Target, elongation factor 1-beta from a Thermoprotei archaeon: MSGGRVLVVVKVYPESPEVSIEDLIERIKSVLPQNISLEKSEIEEIGFGIKILRAYIVMPEEYEGGTSDIENKLLSTEGVSQIEIEYVTRLPS

Starting binder, a nanobody: EVQLVESGGGLVQAGESLRLSCAASGSISGFYFAGWYRQPPGKQREGVAAILKNGRKFYAESVKGRFAISKANAKNTVYLQMNSLRPEDTAVYYCKVLVRGVEYWGQGTQVTVSS

Predicted complex (target, then binder):
């Protein structure tokens, strides 16, 4: 495996405040392929008990389907209302 | 890019009603969250009401039963109906919309409730 890696920082918007962020994190880990990992999670509060998950995902640069595939997998995750890619950057190899 | 303009504020007497409007310069059909916040004189800004993409509505305890939030997608406008106003509701009211991952705030509209 000689290809580079990219960091994809994505905001995950839950369907409601009752959706546990911890549950979302576990569901996201379960839908990601083995060569793609959730390295870090941050929580942003926007009021009224509503929390937004910022997920730091590392994937191979040559991953088939690119960030669009990851976006679709996350959108299909139970409890996810919306996904927004914040930025993508190449990691030092 | 979205710009938000609040309107409908003013001076009213206790017990009266006002309807605030928050008009967006662009489509908010991709919104996740729209909300009203207020900053009373000399105090921190506080949340008043919010509506999510799925239509769920949230209210501060102090306004439950008196205020109602709504959204008209066709008009790109978020409303706050404020009934049974009290002097404690005096504040600058701000609209916030979260669209495609970006927060937008309006400039604020003054609401003053006299006894």

The target site combines strand residues, including Tyr13, Pro14, Ile46, Ile50, Ile52, Ser81 and Gln82, with loop residues Glu15 to Glu18 and Phe48. All structures and binding outcomes here are computed, not measured. Numbering is sequential along each chain, without an antibody scheme. Each mutant carries substitutions in the binder's CDR loops and is built on, and compared with, the incumbent: the best design so far.

## Mutant 1

Problem: What does F33Q+F58R, in CDR1 and CDR2, do to the starting design?

Solution: It is predicted to destabilize the complex. Binder Phe33 packs against target Ile46, Phe48 and Ile50, which glutamine only grazes. Arg58 gains a salt bridge to target Glu18 but loses Ile50, and binder Tyr37 loses its hydrogen bond to the target's Ile46 backbone. Polar side chains probably suit this hydrophobic patch poorly.

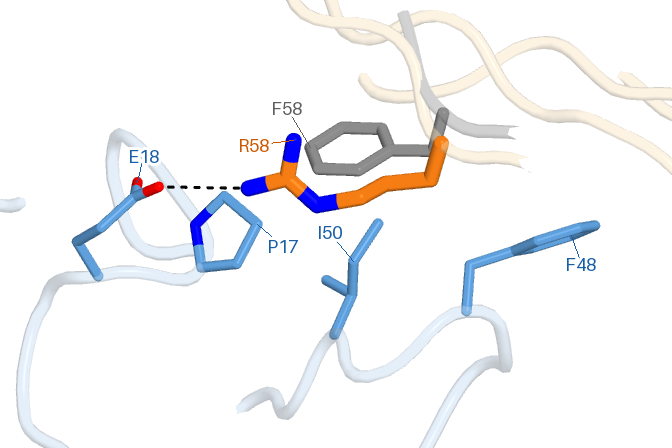
F58R near target Pro17, Glu18, Phe48 and Ile50, with the old side chain gray, the new orange and the target blue. In every panel, a dashed line is a polar contact in that particular model; the discussion ignores those that don't recur across predictions.

## Mutant 2

Problem: How does Y32M+K53L+R100K, spanning all three CDRs, fare?

Solution: It is predicted to be severely damaging, and no reliable binding arrangement emerges. Binder Tyr32 packs against target Tyr13, Pro14, Ile46, Ile50, Ile52 and Ser81 and hydrogen-bonds to the Pro14 backbone. Lys53 and Arg100 hardly reach the target, so losing the tyrosine is the likeliest cause.

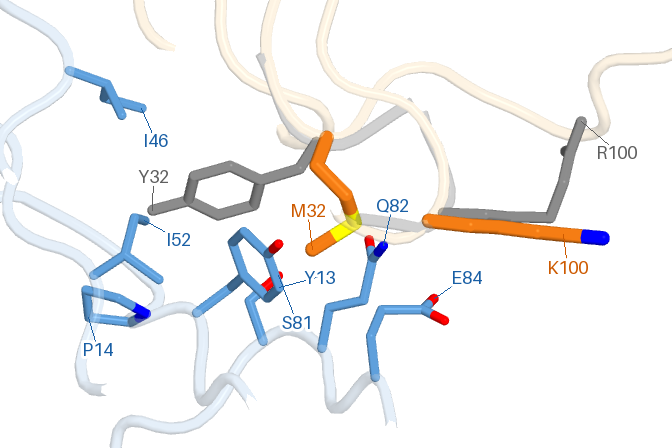
Y32M and R100K overlaid on the incumbent's pose, near target Tyr13, Pro14 and Glu84.

## Mutant 3

Problem: What follows from G30L+Y32G+R100E?

Solution: The modelled interface deteriorates sharply, leaving the binder's placement uncertain. Glycine removes the whole side chain at binder position 32, while Glu100 may bring negative charge near target Glu84. Either could contribute, as could leucine at the peripheral position 30.

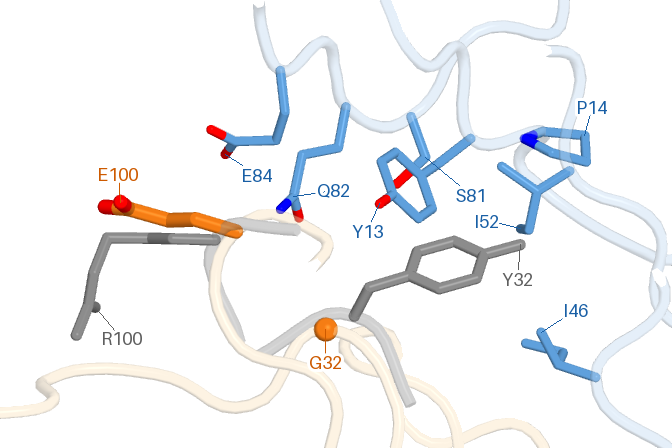
Y32G and R100E overlaid on the incumbent's pose, near target Tyr13, Pro14 and Glu84.

## Mutant 4

Problem: What is the effect of Y32L+F58M?

Solution: It is predicted to destabilize the complex greatly, with no dependable docking. The binder gives up both Tyr32 and Phe58, which lies against target Pro17, Phe48 and Ile50. The replacements are hydrophobic, so that property alone appears insufficient; leucine also lacks tyrosine's hydrogen-bonding hydroxyl.

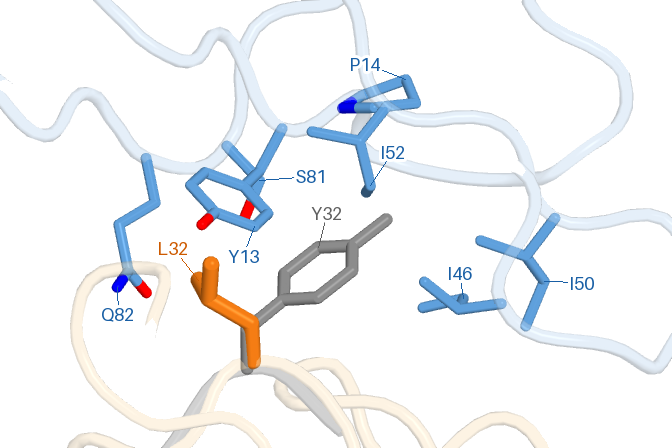
Y32L overlaid on the incumbent's pose, near target Tyr13, Pro14 and Ile52.

## Mutant 5

Problem: How does F33W alone, in CDR1, compare?

Solution: It is predicted to be highly damaging, and the binder cannot be placed with confidence. Tryptophan stays aromatic, but its double ring is probably too large for the space Phe33 fills against target Ile46, Phe48 and Ile50.

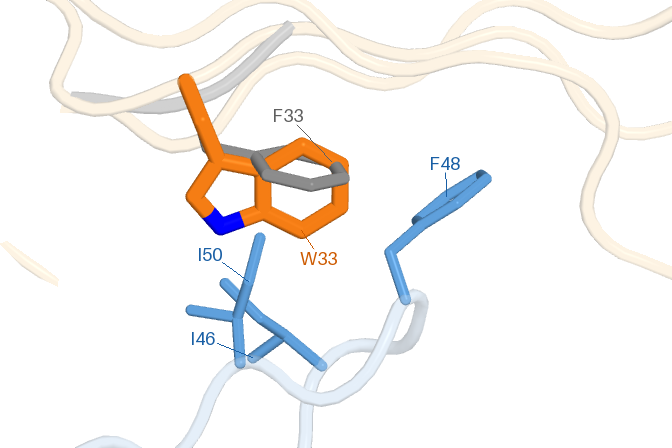
F33W overlaid on the incumbent's pose, near target Ile46, Phe48 and Ile50.

## Mutant 6

Problem: What happens with F31S+F33W+R100L?

Solution: The modelled interface deteriorates badly, again without a trustworthy arrangement. F33W does this by itself, and changing binder Phe31 and Arg100, which only brush the target around Gln82, brings no rescue.

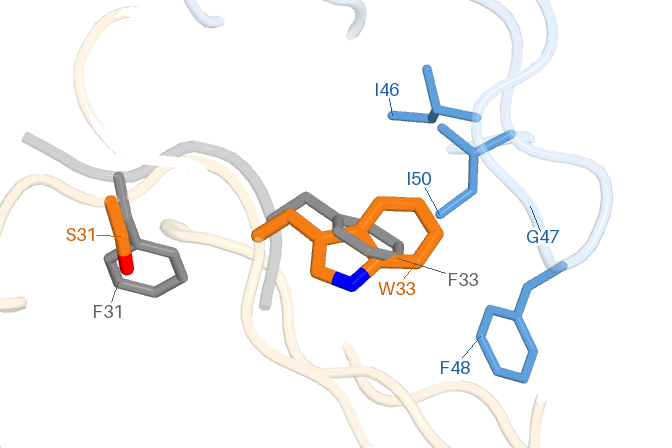
F33W and F31S, with target Ile46, Gly47, Phe48 and Ile50.

## Mutant 7

Problem: Where does the CDR1 pair G30T+Y32M stand?

Solution: It is predicted to destabilize the complex severely, and its docking is unresolved. It shares Y32M with mutant 2, strengthening the suspicion that methionine cannot replace the binder's tyrosine, although threonine could also restrict the loop at Gly30.

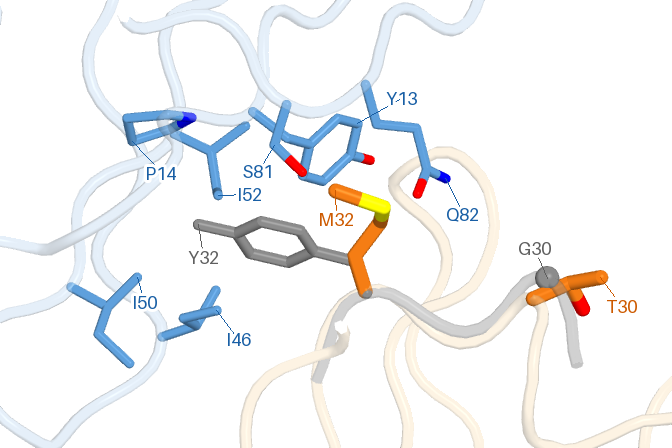
Y32M and G30T overlaid on the incumbent's pose, near target Tyr13, Pro14 and Gln82.

## Mutant 8

Problem: What does the CDR2 pair L52Y+F58L do?

Solution: It is predicted to be very damaging. Binder Tyr52 keeps leucine's contact with target Ile50 and adds Ser16 and Pro17, while Leu58 keeps the partners of Phe58. The contacts do not explain the loss, though the bulkier tyrosine may crowd the target loop.

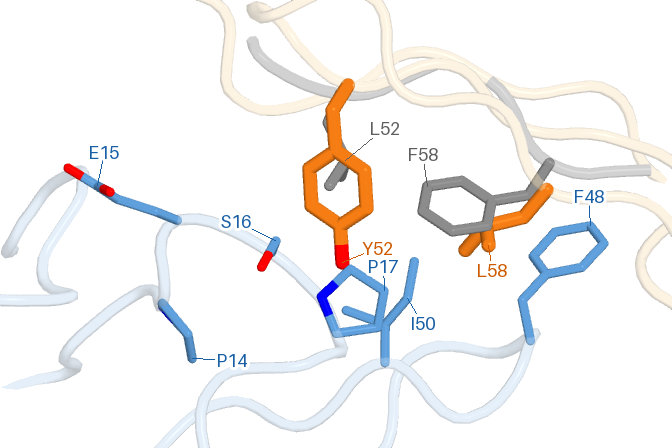
L52Y and F58L near target Ser16, Pro17, Phe48 and Ile50.

## Mutant 9

Problem: What is the effect of K53N, in CDR2?

Solution: It is predicted to stabilize the complex and becomes the incumbent. Where lysine merely skims target Ser81 and Gln82, asparagine hydrogen-bonds to Ser81. Target Gln82 also gains hydrogen bonds from the binder's Gly30 and Phe31 backbone, and packing from Tyr32. The short, neutral side chain apparently lets CDR1 settle against this polar edge.

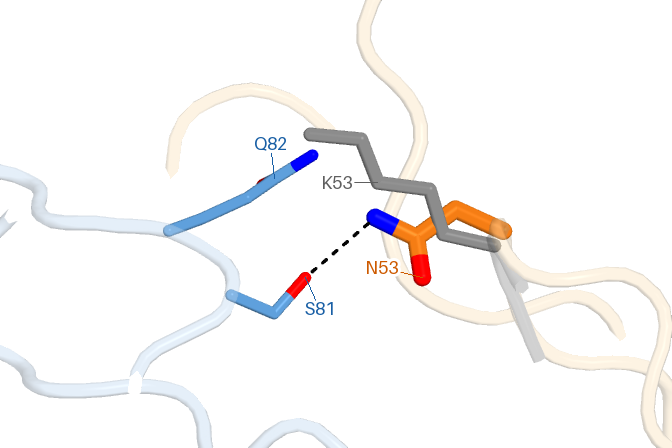
K53N beside target Ser81 and Gln82.

## Mutant 10

Problem: How does Y32W+R100K fare?

Solution: The modelled interface deteriorates greatly. Binder Trp32 keeps most of tyrosine's contacts, including the hydrogen bond to the target's Pro14 backbone, and trades Ser81 for Ile46. Lys100 stays peripheral, and binder Leu52 loses target Ile50. These modest shifts hardly explain so large a decline; the bigger ring may fit awkwardly.

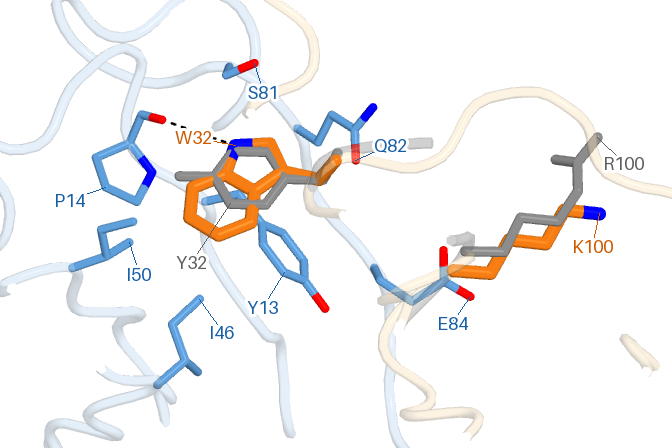
Y32W and R100K near target Tyr13, Pro14, Ile46 and Glu84.

## Mutant 11

Problem: What follows from F58L+R100G, in CDR2 and CDR3?

Solution: It is predicted to be advantageous, and both substitutions are carried forward. In the incumbent, binder Phe58 packs against target Pro17 and Phe48; leucine also reaches Ile50. Position 100 only grazes target Glu84 before and after, and binder Tyr32 loses target Ile52. Leucine's fit or glycine's flexibility could be responsible. Either way, L52Y now looks the likelier liability in mutant 8.

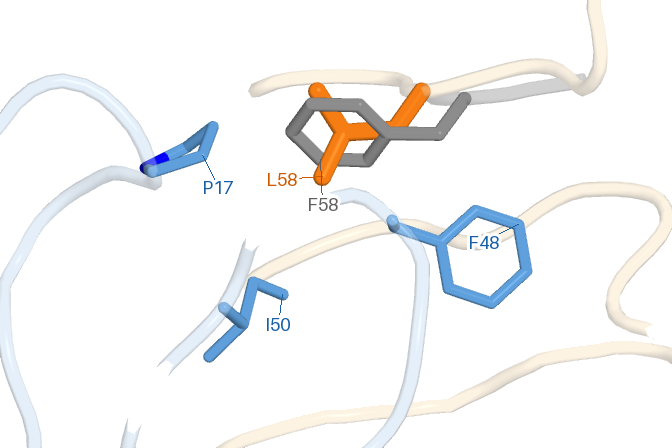
F58L against target Pro17, Phe48 and Ile50.

## Mutant 12

Problem: How does K57T, in CDR2, compare?

Solution: It is predicted to be tolerated, with essentially no change, so the incumbent stays. Neither lysine nor threonine makes lasting contact with the target, which probably explains the indifference.

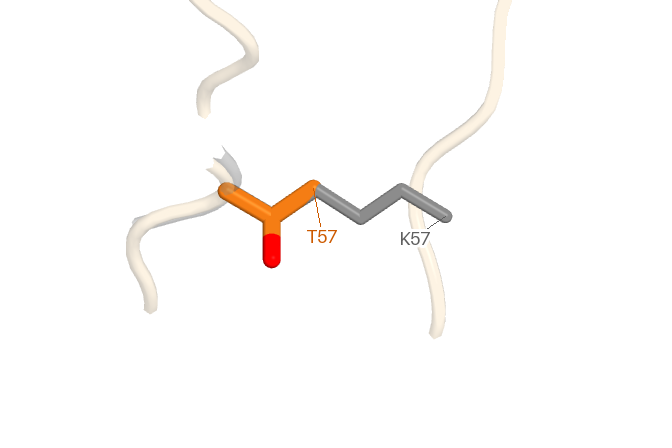
K57T, with no target residue close enough to draw.

## Mutant 13

Problem: What happens with the CDR2 pair R56Y+L58N?

Solution: It is predicted to destabilize the complex strongly. Binder Arg56's salt bridge to target Glu18 gives way to tyrosine packing on Ser16 and Pro17. Asn58 still touches target Phe48 and hydrogen-bonds to its backbone, but loses Pro17 and Ile50. The new contacts apparently cannot repay the lost charge pairing and hydrophobic cover.

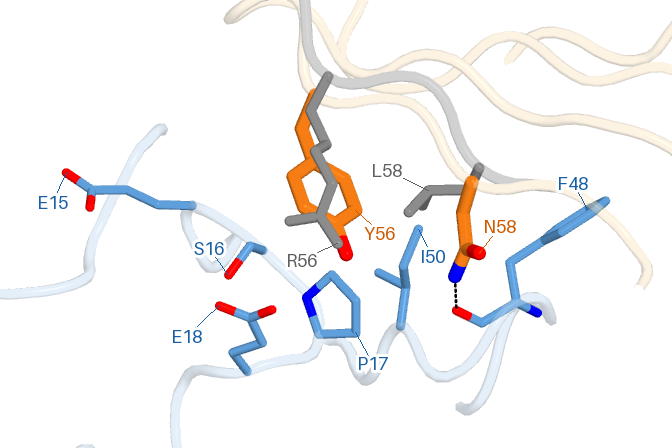
R56Y and L58N near target Pro17, Glu18, Phe48 and Ile50.

## Mutant 14

Problem: What does L98I+G101V+V102L, all in CDR3, do?

Solution: The modelled interface improves, and this mutant becomes the incumbent. Binder Gly101 scarcely meets the target, whereas Val101 packs against Lys11, Glu84 and Glu86 and hydrogen-bonds to Lys11 through its backbone. Ile98 keeps leucine's packing on target Tyr13, and position 102 still makes no stable contact.

Nearby, the binder's Gly100 backbone gains a hydrogen bond to target Tyr13. Binder Asn53 switches from target Ser81 to Gln82, and Tyr32 trades Ser81 for target Ile52. Valine, which can rest against the hydrocarbon stems of charged side chains, is the plausible driver, though it is not tested alone.

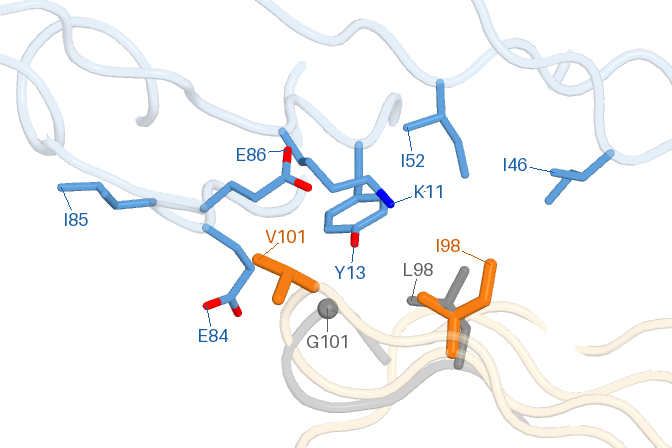
G101V and L98I near target Lys11, Tyr13, Glu84 and Glu86.

## Mutant 15

Problem: Where does F31Y+Y32Q+L52Q stand?

Solution: It is predicted to be severely damaging, with no credible docked arrangement. Glutamines replace binder Tyr32, which packs on target Tyr13, Pro14 and Ile52, and binder Leu52, which meets target Ile50. Losing that nonpolar surface probably matters more than the change at the outlying Phe31.

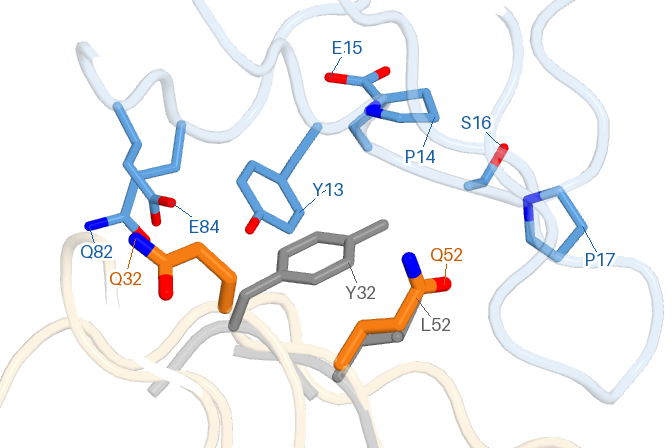
Y32Q and L52Q, with target Tyr13, Pro14, Glu15 and Pro17.

## Mutant 16

Problem: What is the effect of Y32R+N54K?

Solution: The modelled interface deteriorates drastically, and the binder's position becomes uncertain. The substitutions remove Tyr32 and Asn54, which hydrogen-bond to the target backbone at Pro14 and Glu15, respectively. Positive charge might seem suited to the acidic loop nearby, but long charged side chains probably cannot reproduce those close fits.

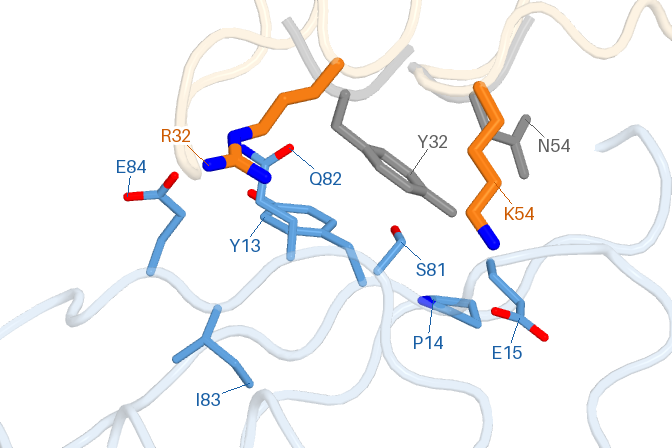
Y32R and N54K overlaid on the incumbent's pose, near target Tyr13, Pro14 and Glu15.

## Mutant 17

Problem: How does F33M+L52K fare?

Solution: It is predicted to destabilize the complex greatly. Binder Met33 retains packing on target Ile46 and Phe48, but Lys52 abandons Ile50 for a hydrogen bond to the Glu15 backbone. Binder Asn54 loses its own bond there, Asn53 loses target Gln82, and Tyr32 stops packing on target Pro14. Lysine may be displacing its neighbors, though methionine could share the blame.

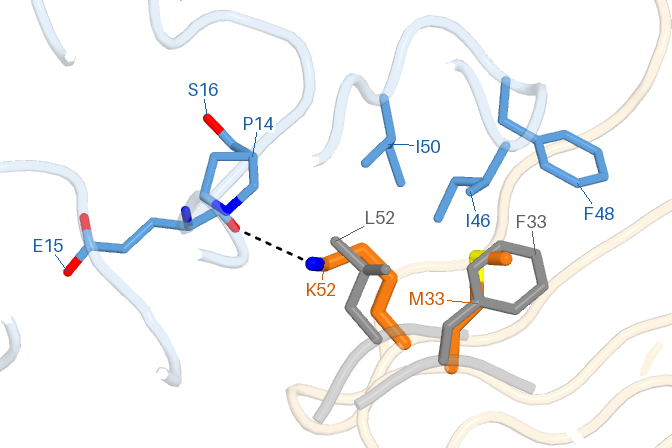
F33M and L52K near target Glu15, Ile46, Phe48 and Ile50.

## What this target wants

The best design is mutant 14, carrying K53N+F58L+L98I+R100G+G101V+V102L. Its interface is modelled with confidence, and it is predicted to be far better than the start.

Final sequence: EVQLVESGGGLVQAGESLRLSCAASGSISGFYFAGWYRQPPGKQREGVAAILNNGRKLYAESVKGRFAISKANAKNTVYLQMNSLRPEDTAVYYCKVIVGVLEYWGQGTQVTVSS

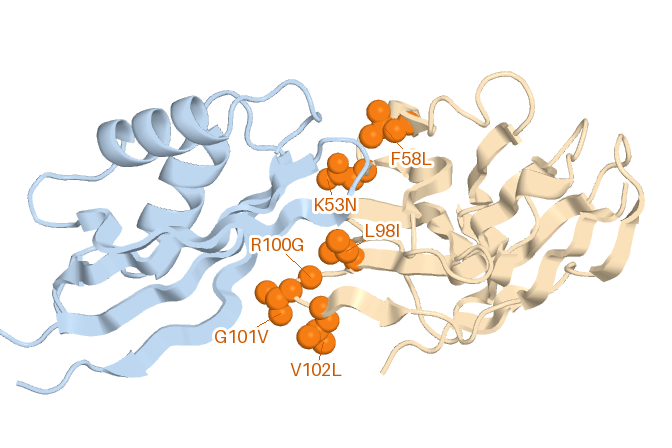
The final complex, with the target pale blue, the binder pale orange and side chains that differ from the start as orange spheres.

The predictions favor keeping binder Tyr32 against target Tyr13, Pro14 and Ile52. Every mutant replacing it fares far worse, although each has other substitutions too. They also favor closely fitting nonpolar side chains over target Ile46, Phe48 and Ile50: binder Phe33, Leu52 and Leu58, supported by Ala50 and framework Tyr37.

Around that core, the models favor specific polar partners: binder Asn53 for target Ser81 or Gln82, Asn54 for the Glu15 backbone and Arg56 for Glu18. In CDR3, the favored combination puts Ile98 and Gly100 against target Tyr13, and Val101 against Lys11, Glu84 and Glu86. Binder position 57 appears permissive, while the like-charge pairing of binder Glu103 with target Glu44 remains untested by substitution.

The predictions argue against tryptophan at binder position 33 and, less directly, against larger rings at 32 or 52, polar replacements over the hydrophobic patch, and giving up core packing for a new hydrogen bond or salt bridge.